Engineer: The target is a gammaproteobacterial chorismate mutase, and the binder is an 83-residue minibinder.

Target sequence: MTAIKATLEDLRNEINALDTQLVTLLVKRMHVALSIADLKENSVDAVTAKNRVEAVLGRVSQLAANNNGDEAFIRKIYELIISELTEMQLKKKGLF

Starting binder: NILDRFEKAEKGQAKNEMFLILAKIAKRYKAGEFKGKADEAIKALEDFLKKLEKSDTFFPTRHAIRKGAEALIEFVKEEKAAQ

The predicted pose of the binder on its target:
Amino acid sequence: MTAIKATLEDLRNEINALDTQLVTLLVKRMHVALSIADLKENSVDAVTAKNRVEAVLGRVSQLAANNNGDEAFIRKIYELIISELTEMQLKKKGLF
Amino acid sequence: NILDRFEKAEKGQAKNEMFLILAKIAKRYKAGEFKGKADEAIKALEDFLKKLEKSDTFFPTRHAIRKGAEALIEFVKEEKAAQ
């Protein structure tokens, strides 16, 4: 009888490895975004950067599509990332 | 404390209409307008949150204002419990 190619344990180990990569990149993205924000004007409009946010959301949606992923899922994740980072920057700059 | 944070943020060029409403509630609370009436302060903040969620405020700004209002509610609750 042929052995099953991937076990539940194998798949859980793969998820753990993917999580390591995801967290590493997310933390790096967070630091880069905070560094960019430090270069901005000390205003709510400059920190929230509406046009840039819409551009980022459009780009990650396209990346999801290009990788056969769910665009709505990726957009929701990035909206949360952006919302949390925006709050951090507003608080850091004394704007909230 | 959170009251001082709102006061600083108001002076720091916060021009968002919804944030300024929140900052006014915080200022009234700091000035003692809700002394002995913590539940009225919480009610005002909860009413503010309902208005905020129906506003056209851009979503990252709305998120930040919501979290600020929720933190102020917790602050008021903690002060009430400590009396």
């Amino acid at each position: 009888m042929t052995a099953i190619k991937a076990t539940l344990e194998d798949l859980r180990n793969e998820i753990n490895a993917l999580d390591t990569q995801l967290v590493t990149l997310l933390v790096k993205r967070m630091h880069v975004a905070l560094s960019i924000a430090d270069l901005k004007e000390n205003s709510v409009d400059a920190v929230t950067a509406k046009n840039r946010v819409e551009a980022v959301l459009g780009r990650v949606s396209q990346l999801a599509a290009n990788n056969n992923g769910d665009e709505a899922f990726i957009r929701k994740i990035y909206e949360l990332i952006i919302s949390e980072l925006t709050e951090m920057q507003l608080k850091k700059k004394g704007l909230f | 404390n959170i009251l001082d944070r709102f006061e600083k943020a108001e002076k720091g060029q916060a021009k968002n209409e919804m944030f300024l409403i929140l900052a006014k509630i915080a200022k009234r609370y700091k000035a003692g307008e809700f002394k002995g009436k913590a539940d009225e302060a919480i009610k005002a903040l909860e009413d503010f949150l309902k208005k905020l969620e129906k506003s056209d405020t851009f979503f990252p700004t709305r998120h930040a204002i919501r979290k600020g209002a929720e933190a102020l509610i917790e602050f008021v609750k903690e002060e009430k419990a400590a009396q």

What does the site look like?

Analyst: It is mostly helical, mixing greasy and charged side chains across target V44 to L57 and E79 to K91, plus a loop ending in L95 and F96. All structures and binding outcomes here are computed, not measured. Each variant is compared with the parent, the best design so far.

Engineer: Binder F58, in a loop, touches target K50 and V53, while A64, in helix 4, touches target E87 and F96. What about F58→S with A64→E?

Analyst: The predicted effect is negative, and the binder cannot be placed reliably. Serine gives up a ring and glutamate brings a like charge toward E87, so either could be responsible. The starting design remains the parent.

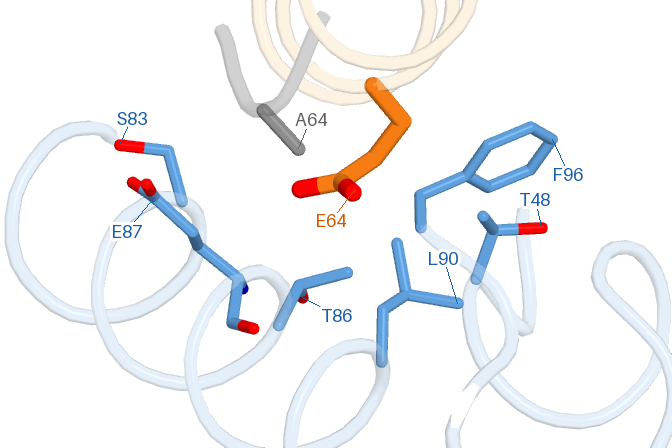
A64→E near target T86, E87, L90 and F96, with the old side chain gray, the new one orange and target residues blue. Throughout, dashed lines are the polar contacts of just the one model drawn; the text goes by what most predictions agree on, which may be fewer bonds.

Engineer: Next are H63→F and K67→R, both in helix 4. The histidine touches target S83 and hydrogen-bonds to E84, and the lysine forms salt bridges with E84 and E87.

Analyst: This is expected to be a stronger binder and becomes the parent. F63 loses the hydrogen bond but lies against target L80, S83 and E84, while R67 keeps both bridges. Added nonpolar contact plausibly helps, though the edits share the credit.

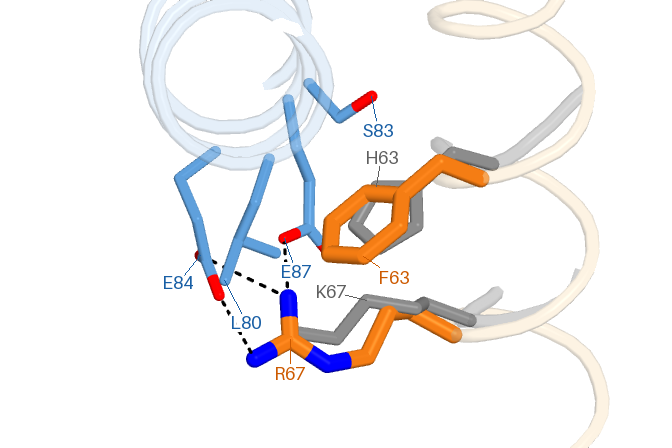
H63→F and K67→R beside target L80, S83, E84 and E87.

Engineer: Binder F59, in helix 4, rests on target V53, L57, E79 and I82. How does F59→H fare?

Analyst: Its predicted effect is negative, with no dependable binding position. Histidine is probably too polar for this largely greasy patch.

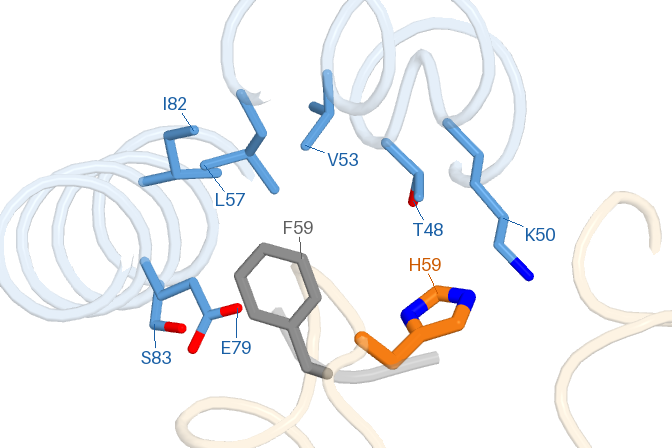
F59→H among target V53, L57, E79 and I82.

Engineer: Consider Q13→D, P60→N and F63→H together. Q13, in helix 1, touches target V44 and hydrogen-bonds to the L95 backbone. P60, in helix 4, meets I82 and T86, and F63 covers L80, S83 and E84.

Analyst: A weaker binder is expected, and its placement is uncertain. Aspartate lacks glutamine's hydrogen-bond donor, and the other edits make nonpolar contacts more polar, but their effects cannot be separated.

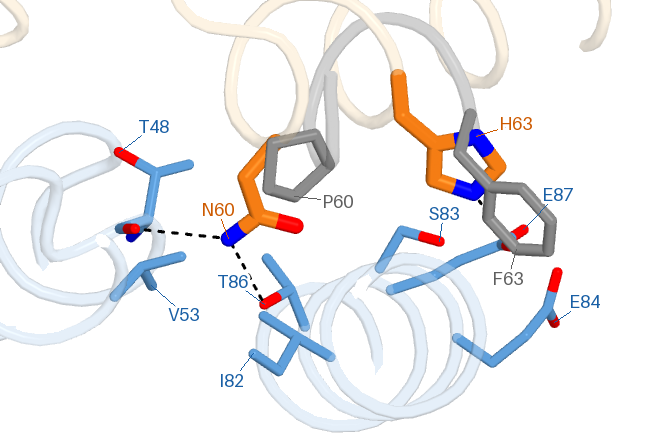
P60→N and F63→H near target I82, S83, E84 and T86.

Engineer: What about F58→I alone, replacing the ring against target K50 and V53?

Analyst: The predicted effect is strongly negative, and no reliable complex emerges. Isoleucine is greasy too, so the ring's shape or reach seems to matter.

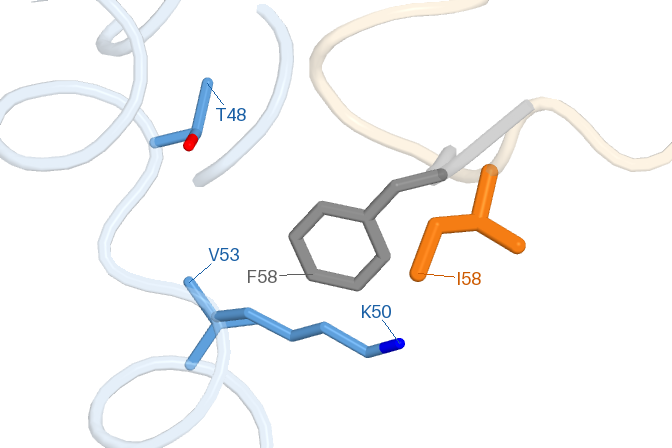
F58→I near target T48, K50 and V53, with the variant overlaid on the parent's pose.

Engineer: Binder A9, in helix 1, touches target L95 and F96. What does A9→N do?

Analyst: It is expected to weaken binding, and the docking becomes unclear. A polar amide probably finds little to pair with against those two hydrophobic side chains.

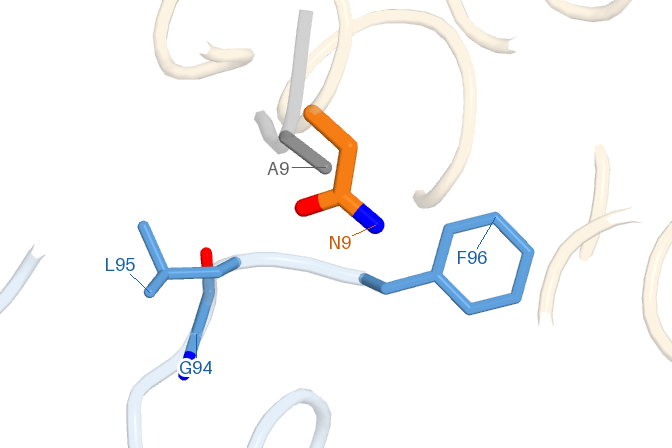
A9→N beside target G94, L95 and F96.

Engineer: Take F58→Q with R67→I. The ring meets target K50 and V53, and the arginine bridges E84 and E87.

Analyst: That is expected to be a much weaker binder, with no settled position. It removes both the ring and the charge for those bridges, and either loss could account for it.

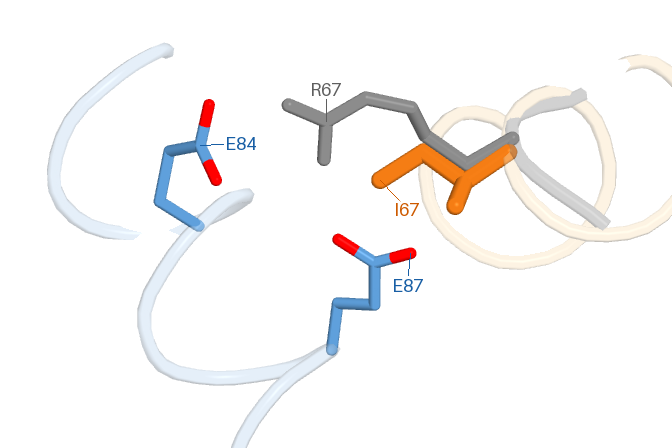
R67→I facing target E84 and E87, with the variant superimposed on the parent's pose.

Engineer: Binder G68, in helix 4, only grazes target F96. What happens with G68→W?

Analyst: The predicted effect is negative. Tryptophan does settle against F96, but binder A9 loses target L95, and binder Q13 loses V44. The bulk may displace helix 1, costing more than it adds.

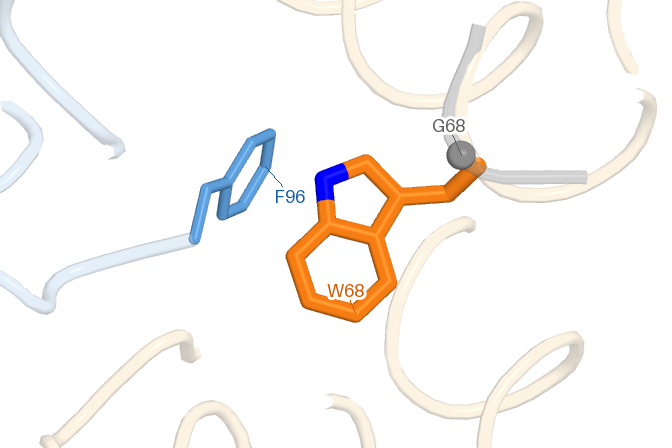
G68→W next to target F96.

Engineer: Now F19→L, F59→M and A64→E. F19, in helix 2, touches target F96. F59 covers V53, L57, E79 and I82, and A64 meets E87 and F96.

Analyst: Binding is expected to be far weaker, and the geometry is unresolved. Two rings disappear and an acid arrives near E87, all plausible causes that this variant cannot distinguish.

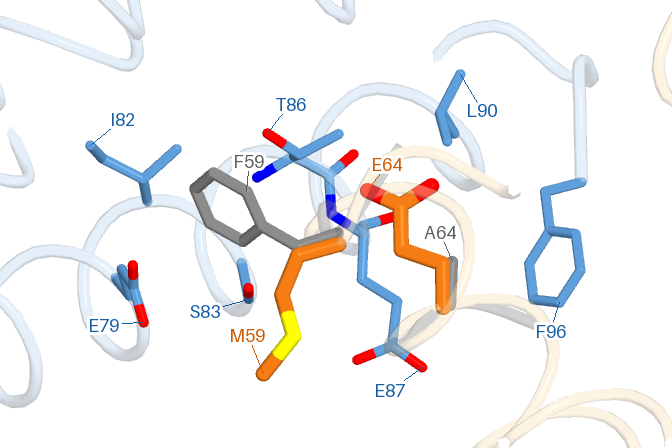
F59→M and A64→E near target E79, I82, E87 and F96, with the variant laid over the parent's pose.

Engineer: How about F6→Y with F63→L? In this parent F6, in helix 1, makes no consistent target contact, while F63 touches L80, S83 and E84.

Analyst: The predicted effect is strongly negative, with no trustworthy placement. Leucine may cover that surface poorly, although the tyrosine could also disturb the binder's own packing.

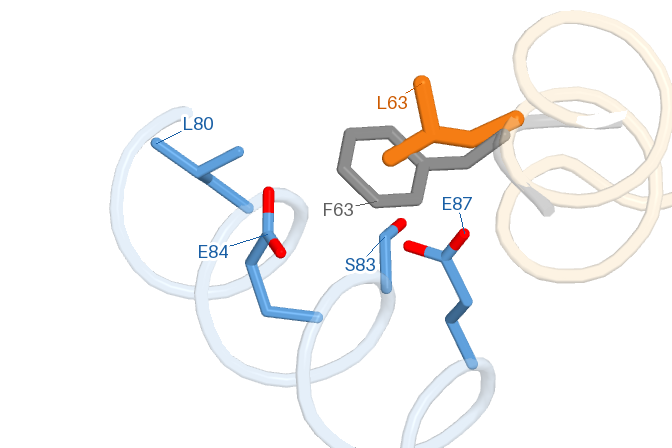
F63→L beside target L80, S83, E84 and E87.

Engineer: F59→Y adds a hydroxyl to the ring against target V53, L57, E79 and I82. What follows?

Analyst: A weaker binder is expected, without a well-defined complex. Taken with histidine, this suggests that the patch prefers a wholly nonpolar ring.

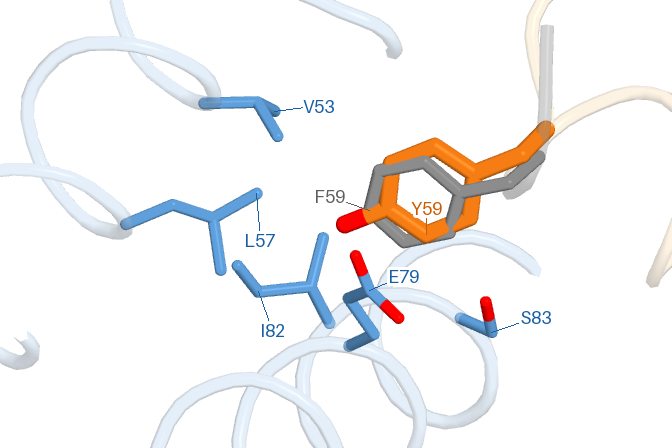
F59→Y among target V53, L57, E79 and I82.

Engineer: And F63→R, replacing the ring on target L80, S83 and E84?

Analyst: Here the predicted effect is large and negative, and the binding position is in doubt. Although E84 offers an opposite charge, arginine probably cannot replace a flat, nonpolar face there. The parent still carries only H63→F and K67→R.

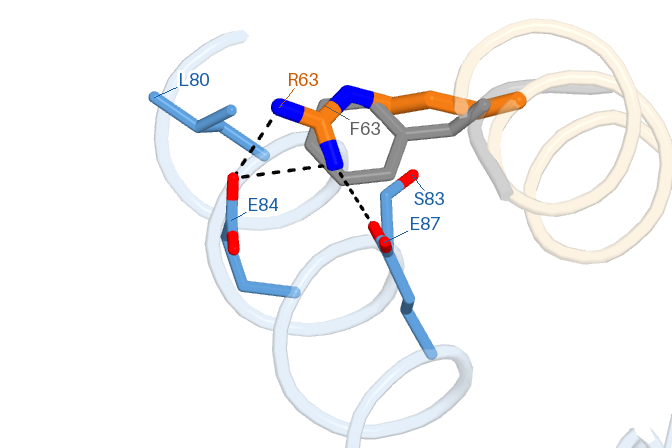
F63→R near target L80, S83, E84 and E87.

Engineer: Consider A9→I with A64→V. The first alanine touches target L95 and F96, the second E87 and F96.

Analyst: The predicted effect is positive, and both edits enter the parent. V64 adds target T86 and L90 to its contacts, while I9 keeps F96 but loses L95. Binder Q13 also leaves V44, and R67 packs less against E87. Fuller hydrophobic packing around V64 may outweigh those losses, but neither edit is isolated.

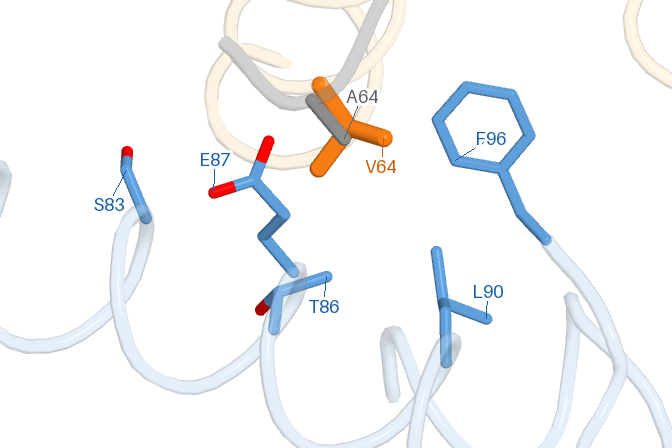
A64→V among target T86, E87, L90 and F96.

Engineer: Binder Q13 now just brushes target S43. What about Q13→W?

Analyst: It is expected to be a stronger binder and is carried forward. W13 contacts target V44, L90 and F96 and hydrogen-bonds to the L95 backbone. An indole, with its broad greasy face and NH donor, seems well matched to that combination. Neighbors shift too: binder R5 hydrogen-bonds to the F96 backbone and leaves the like charge of K91, I9 regains L95, and R67 leans on E87 again, while F6 and F19 no longer touch F96.

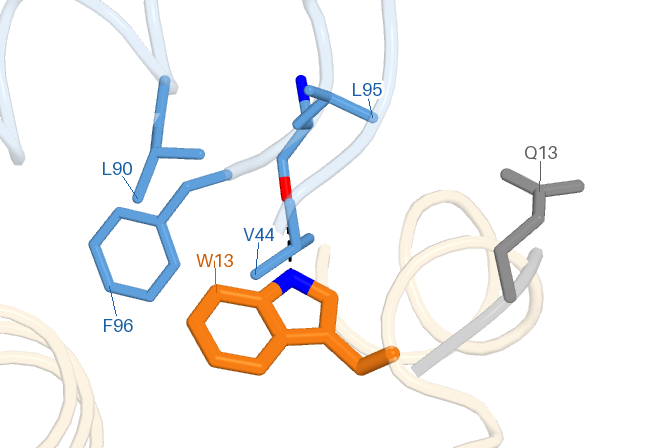
Q13→W near target V44, L90, L95 and F96, with the old binder overlaid on the new pose.

Engineer: Binder T61, in helix 4, makes only glancing contact with target T48. How does T61→L do?

Analyst: The predicted effect is positive, so it joins the parent. L61 reaches target V44 and T48, and binder F58 gains T48, though R67 loses its packing against E87. The longer nonpolar side chain probably fills space that threonine leaves open.

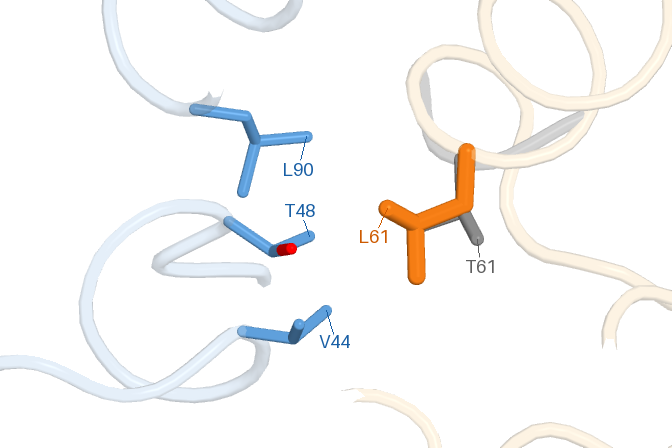
T61→L near target V44, T48 and L90.

Engineer: Take N16→Y, M18→L and P60→V. N16, in a loop, skims target V44. M18, in helix 2, has no persistent target contact, and P60 touches I82 and T86.

Analyst: A stronger binder is expected, and all three edits are kept. Y16 rests on target V44, V60 meets T48 and T86, and L18 still has no regular contact. Binder R67 regains its packing on E87, while F59 loses I82 and L61 loses V44. Better coverage of V44 and T48 may explain the gain, but no single edit can claim it.

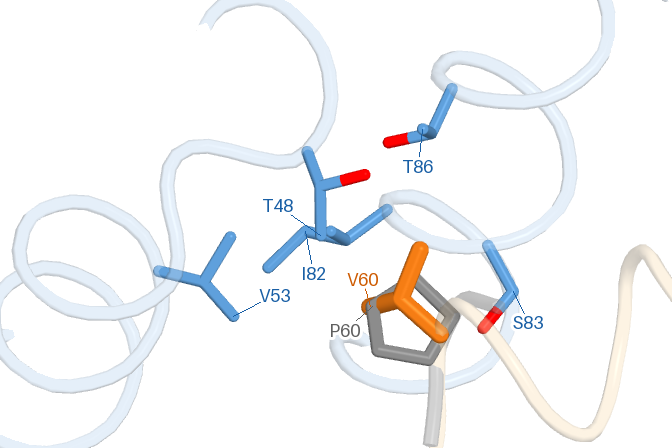
P60→V near target T48, I82 and T86.

Engineer: Which design comes out best overall?

Analyst: That last variant, with A9→I, Q13→W, N16→Y, M18→L, P60→V, T61→L, H63→F, A64→V and K67→R. It is expected to be a far stronger binder than the start, and its interface is predicted with confidence.

Final binder: NILDRFEKIEKGWAKYELFLILAKIAKRYKAGEFKGKADEAIKALEDFLKKLEKSDTFFVLRFVIRRGAEALIEFVKEEKAAQ

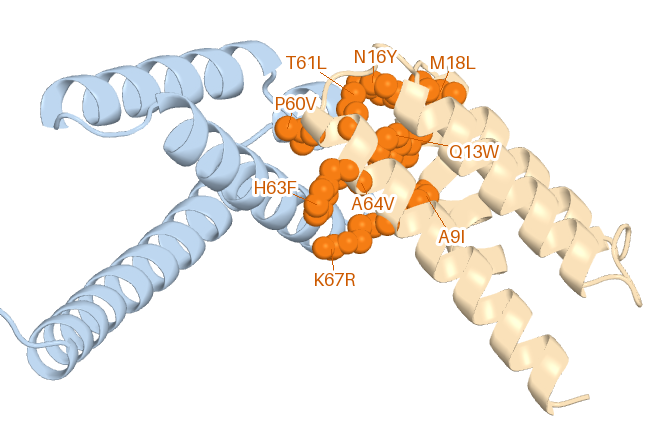
The whole final complex, with the target pale blue, the binder pale orange and side chains that differ from the start as orange spheres.

Engineer: So what does this target want from a binder?

Analyst: The predictions favor phenylalanines at binder positions 58, 59 and 63, covering target K50 and V53, the patch around L57, and L80, S83 and E84. They also favor tryptophan at 13, reaching V44, L90 and F96 while bonding to the L95 backbone, and leucine at 61 against T48.

Isoleucine at 9, tyrosine at 16 and valines at 60 and 64 extend that packing, though their support comes only from combined edits. Positive side chains complement the target's acids in the model, with binder R67 bridging E84 and E87 and binder K15 bridging D45.

The predictions argue against isoleucine at 58, more polar rings at 59, arginine at 63, asparagine at 9 and tryptophan's bulk at 68. Glutamate at 64, beside target E87, also looks unfavorable, but it never appears on its own.